A nanobody against a bacterial HIT domain protein, swap by swap

The chemical problem at this site, on a bacterial HIT domain-containing protein, was that greasy and polar groups lay side by side. Leucine, isoleucine and valine offered nonpolar surface, while nearby loops presented aspartates, asparagines and backbone groups that need hydrogen-bond partners when water is displaced. One nanobody had to accommodate both.

Target sequence: MKNCLFCKIANQEIPSEIVYENDDILAFNDINPQSPVHVLIIPKTHISSLNQIDHSNSEVVLSVFEAIPLIAKKMGIFESGYRVVSNCGVDGMQSVDHVHFHVLGKRLMNWPPG

Starting nanobody (VHH): QVQLQESGGGLVQAGGSLRLSCAVSGSGSVVERTDWYRQAPGKQRELVASLSSDGSTNYADSVKGRFTITRDNAKNTVYLQMNSLKPEDTAVYYCHAKAVSYYNPHGADYYWGQGTQVTVSS

Predicted complex (target, then binder):
Amino acid sequence: MKNCLFCKIANQEIPSEIVYENDDILAFNDINPQSPVHVLIIPKTHISSLNQIDHSNSEVVLSVFEAIPLIAKKMGIFESGYRVVSNCGVDGMQSVDHVHFHVLGKRLMNWPPG
Amino acid sequence: QVQLQESGGGLVQAGGSLRLSCAVSGSGSVVERTDWYRQAPGKQRELVASLSSDGSTNYADSVKGRFTITRDNAKNTVYLQMNSLKPEDTAVYYCHAKAVSYYNPHGADYYWGQGTQVTVSS
Repeated sequence: MKNCLFCKIANQEIPSEIVYENDDILAFNDINPQSPVHVLIIPKTHISSLNQIDHSNSEVVLSVFEAIPLIAKKMGIFESGYRVVSNCGVDGMQSVDHVHFHVLGKRLMNWPPG
Repeated sequence: QVQLQESGGGLVQAGGSLRLSCAVSGSGSVVERTDWYRQAPGKQRELVASLSSDGSTNYADSVKGRFTITRDNAKNTVYLQMNSLKPEDTAVYYCHAKAVSYYNPHGADYYWGQGTQVTVSS
């Protein structure tokens, strides 16, 4: 068994508020949202960071990006817009060592990022 | 909220072996990475071995092939098996953990044990 928070969520060992799901990915509401809409999208397969993405596993990233407009429609942010963020490593403030994408919406985002 | 308790240190002859244990306790968090560090007198604390959430391992060059980090999920314990010990391995060994709360996954918390002394005599 993996000691990974997001693997446990993907396997339904830890409950989550699911927004979207298919064979490859799970999207769920962040439990501590940083905008009125804050969705996390994760691959169901454990990939530790963006640095580990290569030809052998990149198809799941396609699945994530194909799902984003569907999630945006469902969450009511398709027309107003949103920001997608994926953090990597210490300077990127990646907390969970499982690739994840934040979808943030229903507020104006700050510029510059970070 | 996470507590780490090391054991298994002691005095051993060069060429011998020891197994260190780090018992992990606490609730409400997932411990995603457990590390062993060591600090010899007058030196800075250095990473010895890491065990990541996916089971992958990383070792300092000075211990590769001699030390092995493992986990027993049933006992919630991480081990450092130290073989072919050398006087240069003499140090206080510390267990270190990165944990993420599933109630607040935006940050990580880091925990240290109190350390266990390993002394290798020649």

All the structures were modelled, and every verdict on binding came from a computed assessment of the interface, with nothing measured. Residues are numbered sequentially along each chain, without an antibody numbering scheme.

At the start, the binder's CDR1 and CDR2 lay against the target's N-terminal stretch around Asn3 to Lys8. Its CDR3 reached the target loops at Asp30 to Gln34 and Ser95 to Asp97, the latter also touched by CDR1. Each trial was made on the best design so far, called the reference, and compared with it.

The first trial, p.Ala108Glu in CDR3, was predicted to be very harmful. The binder's alanine had only grazed the target's Ser95, and with glutamate the complex could not be placed reliably. A longer, charged side chain may have been hard to accommodate there, though so faint an original contact explained little.

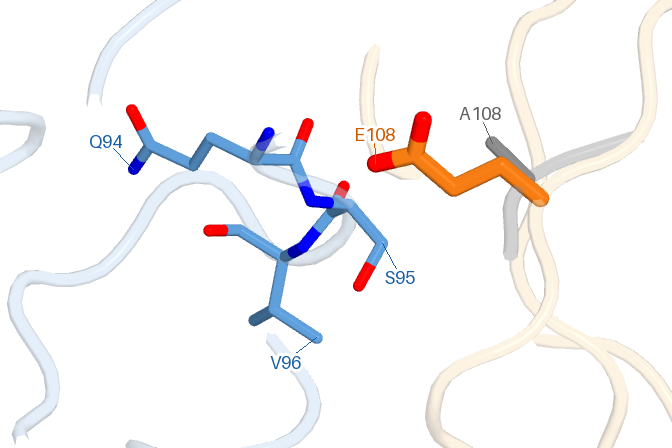
The p.Ala108Glu variant is laid onto the earlier pose by target Gln94, Ser95 and Val96, with the old side chain gray, the new one orange and target residues blue. In every panel, a dashed line is a polar contact in that particular model; the text follows the consensus of the predictions, so the two can differ.

In CDR1, p.Val31Tyr gave a large predicted loss. Valine had made marginal contact with the target's Asn3, and the tyrosine variant had no dependable pose. Replacing a compact branched group with an aromatic ring might have disturbed the loop.

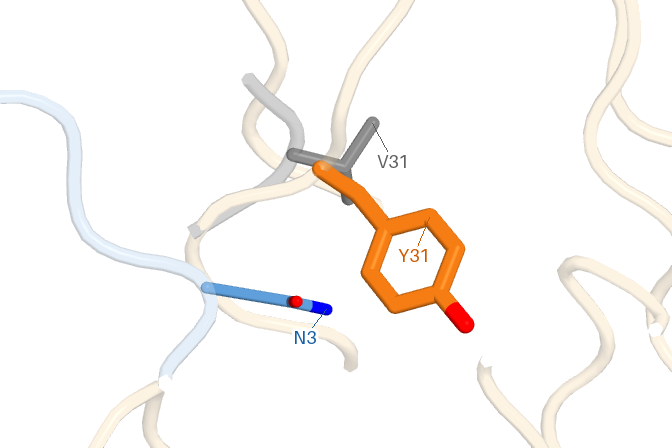
The p.Val31Tyr variant is overlaid on the earlier pose beside target Asn3.

With p.Tyr103Gly in CDR3, the predicted effect was negative. Tyrosine had formed a backbone hydrogen bond to the target's Asn32, whereas the glycine variant's placement was uncertain. Glycine keeps the same backbone bonding groups but is much more flexible, so the side chain perhaps helped hold them in position.

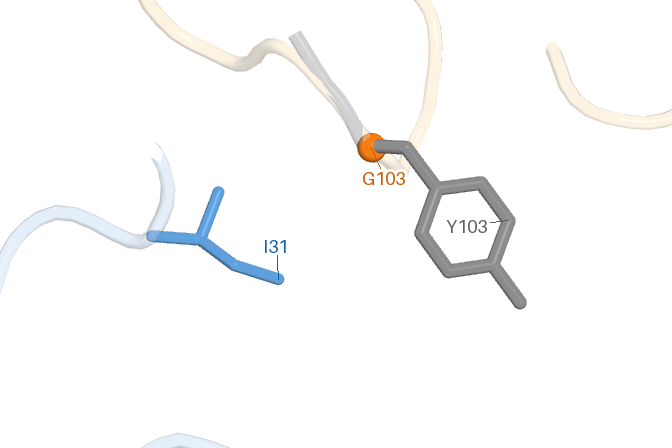
The p.Tyr103Gly swap is shown near target Ile31.

The swap p.Ala108Ser ranked far worse than the reference. Alanine's light touch on the target's Ser95 again gave way to a model with no trustworthy pose. Serine adds only a hydroxyl, so glutamate's charge and length could not be the whole story at this position.

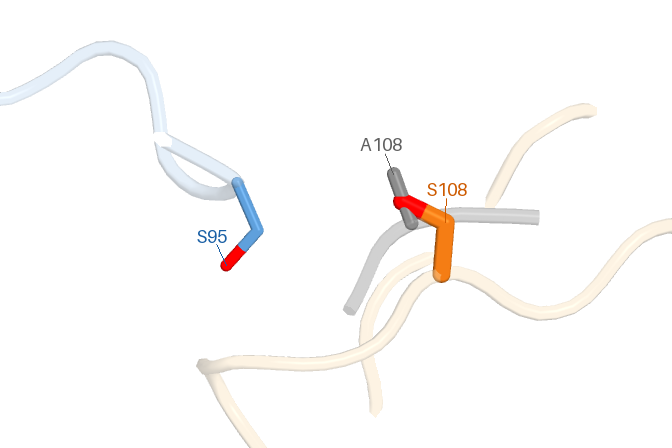
The p.Ala108Ser swap appears beside target Ser95.

Back in CDR1, p.Glu32Trp was predicted to destabilize the complex severely. The binder's glutamate had rested on the target's Val96 and hydrogen-bonded to the backbone of Asp97, despite lying near that residue's negative charge. Tryptophan yielded no settled pose. Presumably, removing the repulsion did not make up for changing the hydrogen-bonding group and adding a bulky ring.

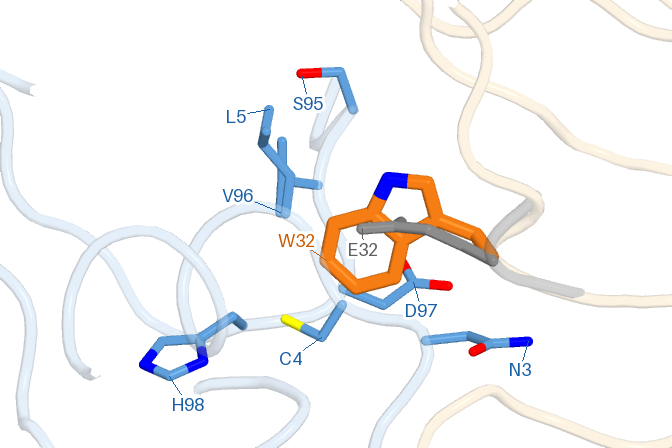
The p.Glu32Trp variant is superimposed on the earlier pose among target Cys4, Leu5, Val96 and Asp97.

The CDR1 swap p.Thr34Leu was predicted to be helpful and became the reference. Neither threonine nor leucine kept a steady contact with the target. Elsewhere, however, the binder's Glu32 began to pack against the target's Cys4, and framework Asn73 gained a hydrogen bond to the target's Asn3. Leucine may have acted indirectly, altering packing within the nanobody and so the way CDR1 was presented.

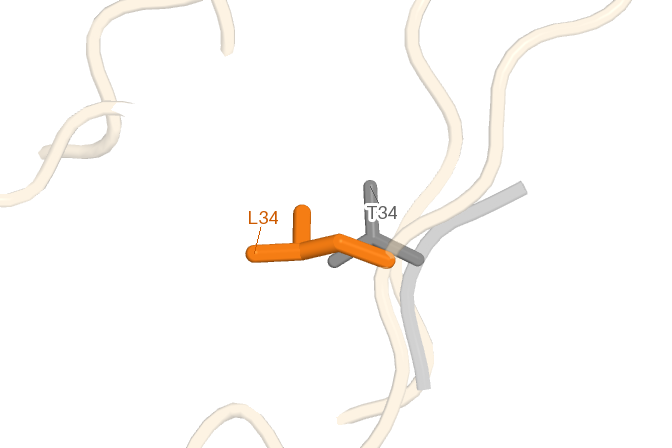
The p.Thr34Leu swap is shown with no target residue close enough to draw.

A predicted gain came from p.Gly107Ile in CDR3, which was carried forward. Glycine had skimmed the target's Ser95, and isoleucine only brushed Ser95 and Met93, but the neighboring binder residue Ala108 now packed against Ser95. Because a beta-branched residue restricts the backbone, the benefit plausibly came from a better-defined loop.

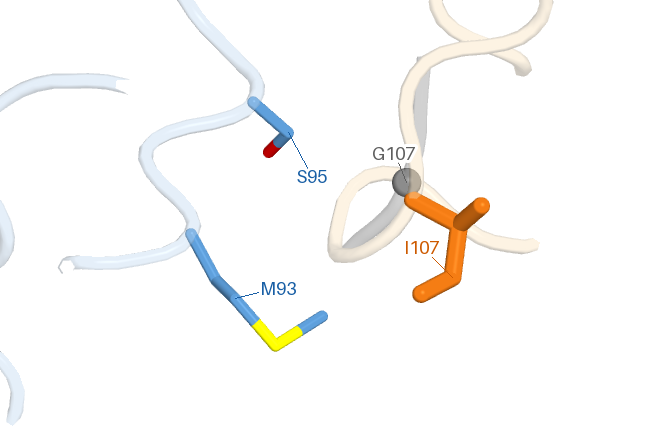
The p.Gly107Ile swap is drawn with target Met93 and Ser95.

Next door, p.His106Asn was predicted to be harmless, ranking about level, and the reference stayed unchanged. Histidine had hydrogen-bonded to the target's Asp30 and packed against Asp30, Asn32 and Gln34. Asparagine kept only the hydrogen bond, while the binder's Tyr103 regained its backbone bond to Asn32. An amide can donate to a carboxylate much as an imidazole can, which suggested that the ring was dispensable.

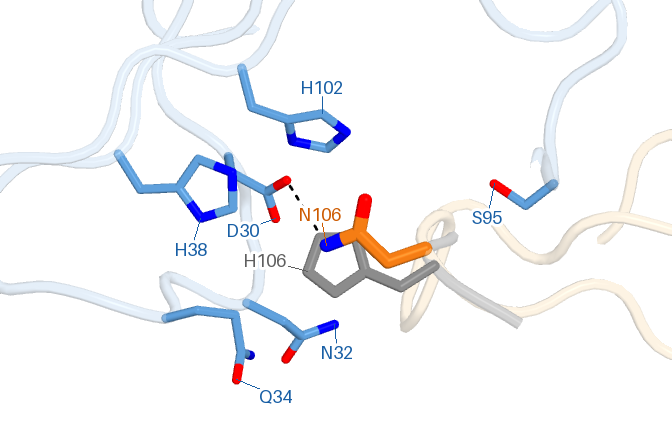
The p.His106Asn swap is seen among target Asp30, Asn32, Gln34 and His38.

Made together, p.Val30Leu, p.Tyr102Ile and p.Ala108Ile ranked far worse. In the reference, the binder's Val30 had lain against target Asn3, Cys4, Leu5 and Lys8, its Tyr102 against Leu5 and Ile14, and its Ala108 against Ser95. The variant could not be docked with confidence. Position 108 was a suspect given its history, but this trial could not separate the swaps.

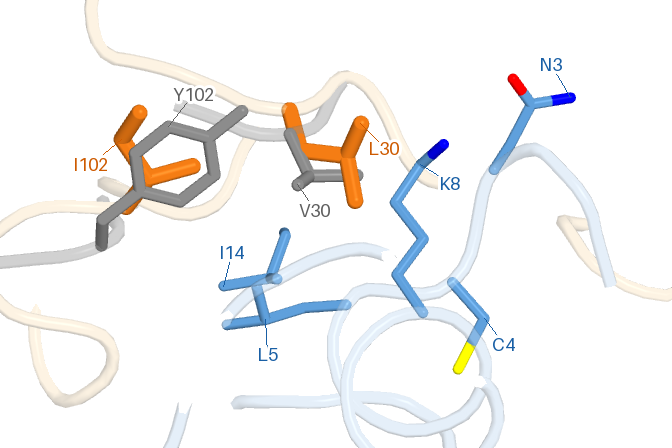
The p.Val30Leu and p.Tyr102Ile swaps are shown with target Asn3, Cys4, Leu5, Lys8 and Ile14.

On its own, p.Tyr102Ile was predicted to stabilize the complex and joined the reference. Isoleucine made only glancing contact with the target's Leu5, Ile14 and Ile31, less than tyrosine's packing on Leu5 and Ile14. However, the binder's Pro105 now reached Leu5. The smaller aliphatic side chain may have let CDR3 settle more closely on this nonpolar patch. The preceding loss therefore probably involved one or both of the other swaps.

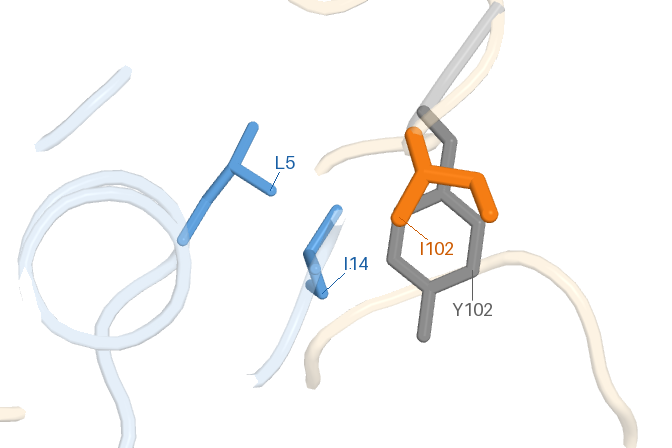
The p.Tyr102Ile swap is pictured beside target Leu5 and Ile14.

For p.Val100His, p.His106Asp and p.Ala108His together, the predicted effect was strongly negative. Before the change, these CDR3 positions had engaged the target's Val96, the loop around Asp30, and Ser95; afterward no credible pose emerged. Aspartate would face a like charge at Asp30, and the histidines would put polar rings in place of small nonpolar groups. Any of these could have contributed.

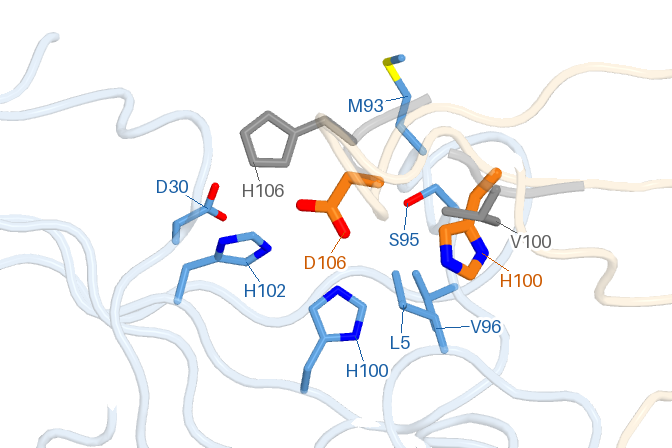
The p.His106Asp and p.Val100His swaps are laid onto the earlier pose near target Leu5, Asp30, Ser95 and Val96.

The combination of p.Ile102Tyr, p.Pro105Val and p.Ile107Gly produced a predicted loss. Tyrosine again packed on the target's Leu5 and Ile14, and glycine, like isoleucine, hardly met Ser95. Valine kept proline's Leu5 contact and backbone hydrogen bond to Ser95, while trading Ile31 for Phe6. The binder's Ala108 lost its packing on target Ser95, as did its Asp54 on target Lys2. Undoing two earlier gains might have accounted for the result, leaving valine's own effect unknown.

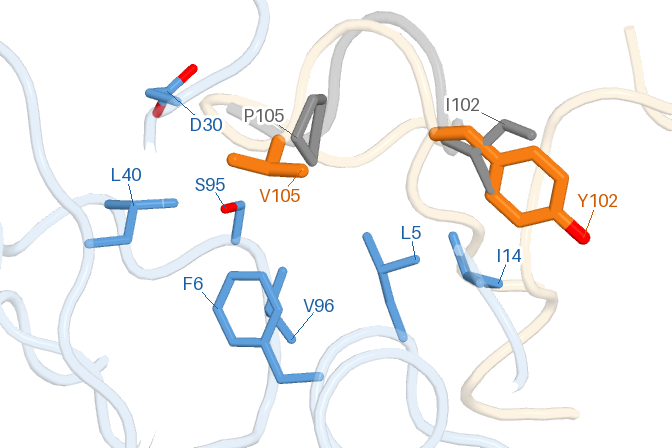
The p.Pro105Val and p.Ile102Tyr swaps are displayed with target Leu5, Phe6, Ile14 and Ser95.

The single swap p.His106Tyr was predicted to be very harmful. Tyrosine retained the hydrogen bond to the target's Asp30 and the packing around it, and also reached His38 and His102. But histidine's backbone bond to Ser95 disappeared, and the binder's Pro105 came off the target's Ile31. The larger ring may have nudged the loop out of place, since the smaller asparagine had been tolerated. Touching more of the target did not mean ranking better.

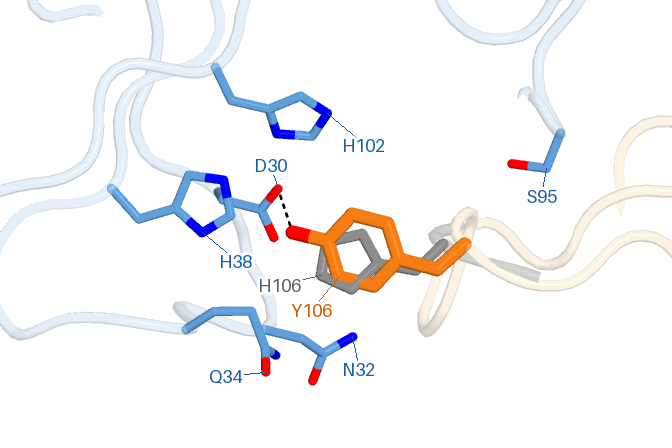
The p.His106Tyr swap is shown among target Asp30, Asn32, Gln34, His38 and His102.

A large predicted loss followed p.Ala108Leu. Leucine packed on the target's Ser95 as alanine had, but the binder's His106 lost its packing on target Asn32 and Gln34. With charged, small polar and now hydrophobic replacements all faring poorly, the likeliest reading was that alanine suited the local shape of CDR3 and that changes spread along the loop.

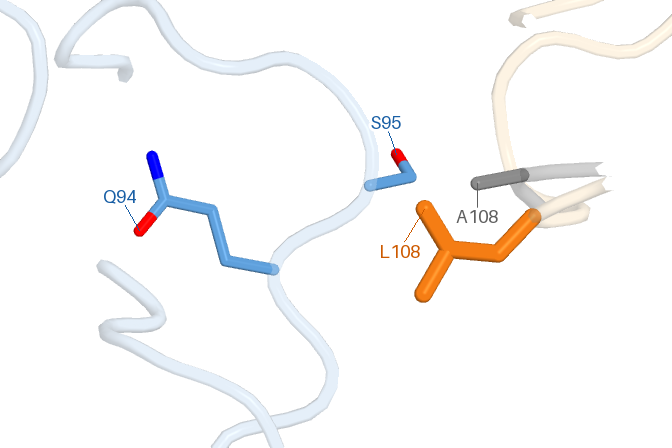
The p.Ala108Leu swap sits beside target Gln94 and Ser95.

A trial combining p.Arg33His, p.Asp54Leu and p.Asn104Ala ranked far below the reference. Histidine in CDR1 lost arginine's faint contact with the target's Asp97. Leucine in CDR2 still lay against Lys2 and His46, although without a negative charge to complement the lysine, and alanine in CDR3 grazed Asn32 as asparagine had. The binder's Val30 picked up target Asn3, but its Glu32 lost packing on Val96 and its His106 on Asp30 and Gln34. The disturbance was widespread and could not be assigned to one swap.

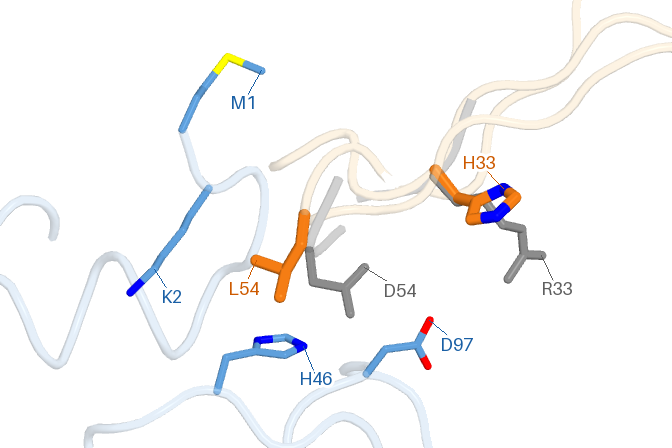
The p.Asp54Leu and p.Arg33His swaps are drawn with target Lys2, His46 and Asp97.

Together, p.Val30Asp, p.Asp54Leu and p.Tyr103Pro were predicted to destabilize the complex greatly. The original residues had contacted target Cys4, Leu5 and Lys8 from position 30, Lys2 and His46 from position 54, and, lightly, Ile31 and Asn32 from position 103. The variant's binding mode was unresolved. A carboxylate against Leu5 could be costly, and proline constrains the backbone and removes its amide hydrogen, but neither explanation was tested alone.

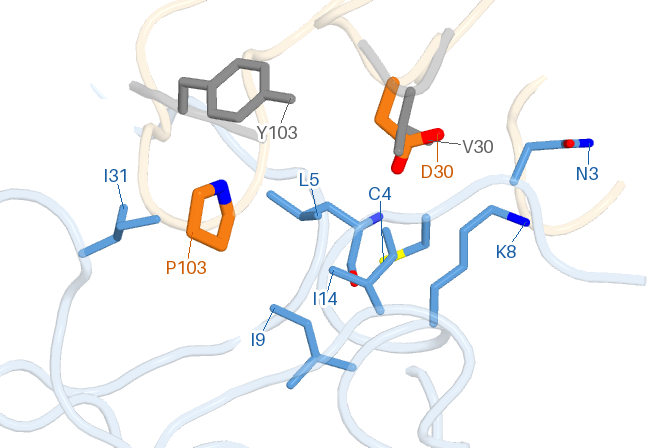
The p.Val30Asp and p.Tyr103Pro swaps are overlaid on the earlier pose near target Cys4, Leu5, Lys8 and Ile31.

The swap p.Arg33Lys made no appreciable predicted difference and was not kept. Arginine had been just within reach of the target's Asp97, while lysine had no lasting contact. Either that slight interaction mattered little here, or preserving the positive charge was enough.

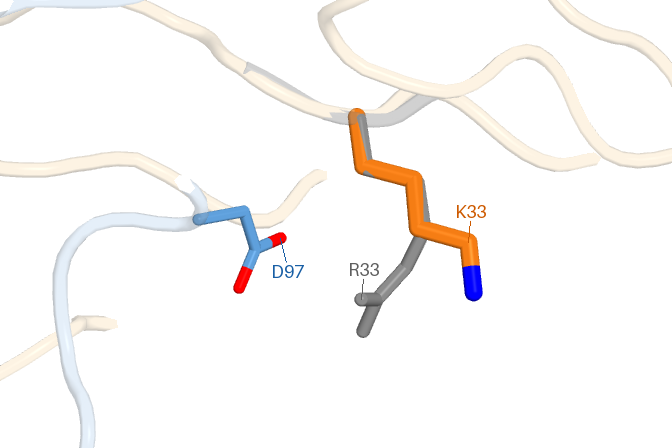
The p.Arg33Lys swap is shown with target Asp97.

In CDR3, p.Lys98Leu had a strongly negative predicted effect. The binder's lysine had formed a salt bridge with the target's Asp97 and a hydrogen bond to the backbone of Ser95. Leucine's side chain can do neither, and no reliable pose remained. The lysine probably anchored this loop, and may also have offset the repulsion between binder Glu32 and target Asp97.

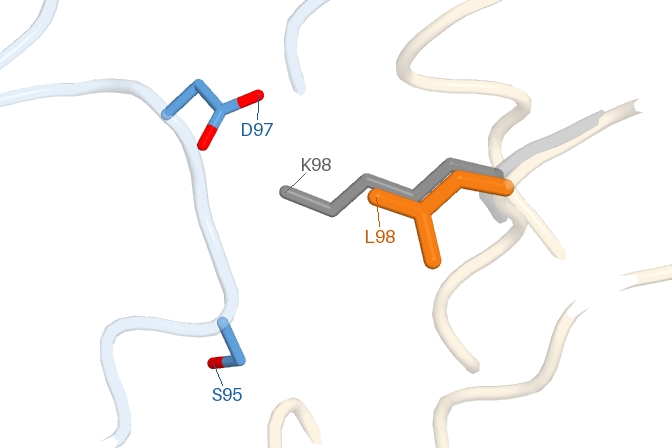
The p.Lys98Leu variant is laid onto the earlier pose by target Ser95 and Asp97.

The combination of p.Asp54Ser, p.Pro105Val and p.His106Asn ranked better and became the reference. Serine gave up aspartate's packing on the target's Lys2 and only brushed His46. Valine exchanged Ile31 for Phe6 while keeping Leu5 and the backbone bond to Ser95, and asparagine retained just the hydrogen bond to Asp30. The binder's Val100 gained packing on target Leu5 and its Asn104 on Asn32, although its Val30 left Cys4. A closer fit around Leu5 and Phe6 was a plausible cause, but the gain belonged to the set: asparagine alone had been neutral in an earlier background, and the other swaps were never isolated.

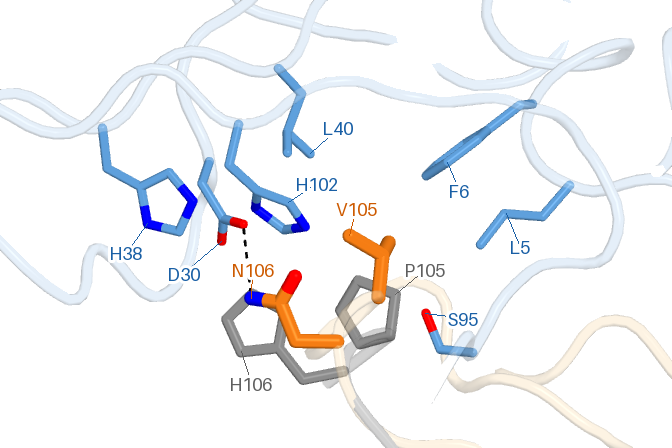
The p.Pro105Val and p.His106Asn swaps are seen with target Leu5, Phe6, Asp30 and Ser95.

That design was the best overall. It carried p.Thr34Leu, p.Asp54Ser, p.Tyr102Ile, p.Pro105Val, p.His106Asn and p.Gly107Ile, ranked far better than the start, and had a confidently predicted interface.

Final nanobody: QVQLQESGGGLVQAGGSLRLSCAVSGSGSVVERLDWYRQAPGKQRELVASLSSSGSTNYADSVKGRFTITRDNAKNTVYLQMNSLKPEDTAVYYCHAKAVSIYNVNIADYYWGQGTQVTVSS

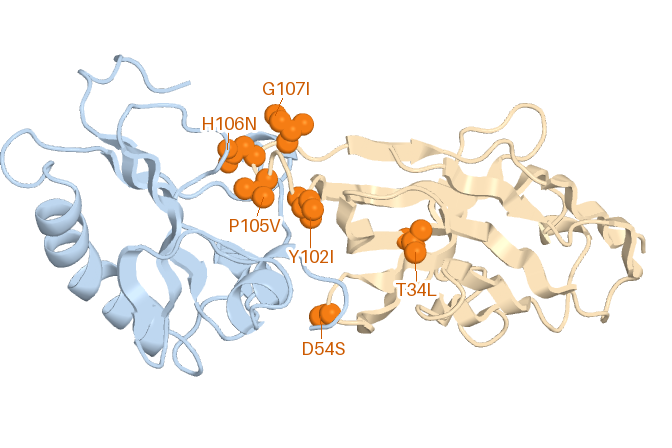
The whole final complex is shown with the target pale blue, the binder pale orange and the side chains that differ from the start as orange spheres.

For the target's nonpolar surface, the predictions favored compact aliphatic side chains. The binder's Val30, Val100 and Val105 converged on target Leu5, extending to Lys8, Val96 and Phe6 respectively, and isoleucine outranked tyrosine at binder position 102.

For the polar loops, they favored well-placed charges and hydrogen bonds. Binder Lys98 paired with target Asp97 and the Ser95 backbone, and Arg33 also formed a salt bridge to Asp97 in the final model. Binder Glu32 bonded to the backbones of target Leu5 and Asp97 despite the nearby like charge. Target Asp30 was well served by a modest-sized donor, asparagine or histidine, at binder position 106. The binder's Tyr103 made a backbone bond to target Asn32, while framework Arg71 and Asn73 held target Asn3.

The predictions also favored residues that seemed to shape the binder's loops, namely Leu34, Ile107 and an unchanged Ala108. They argued against large aromatics at binder positions 31, 32 and 106, glycine at 103, removing the charge at 98, and every replacement tried at 108.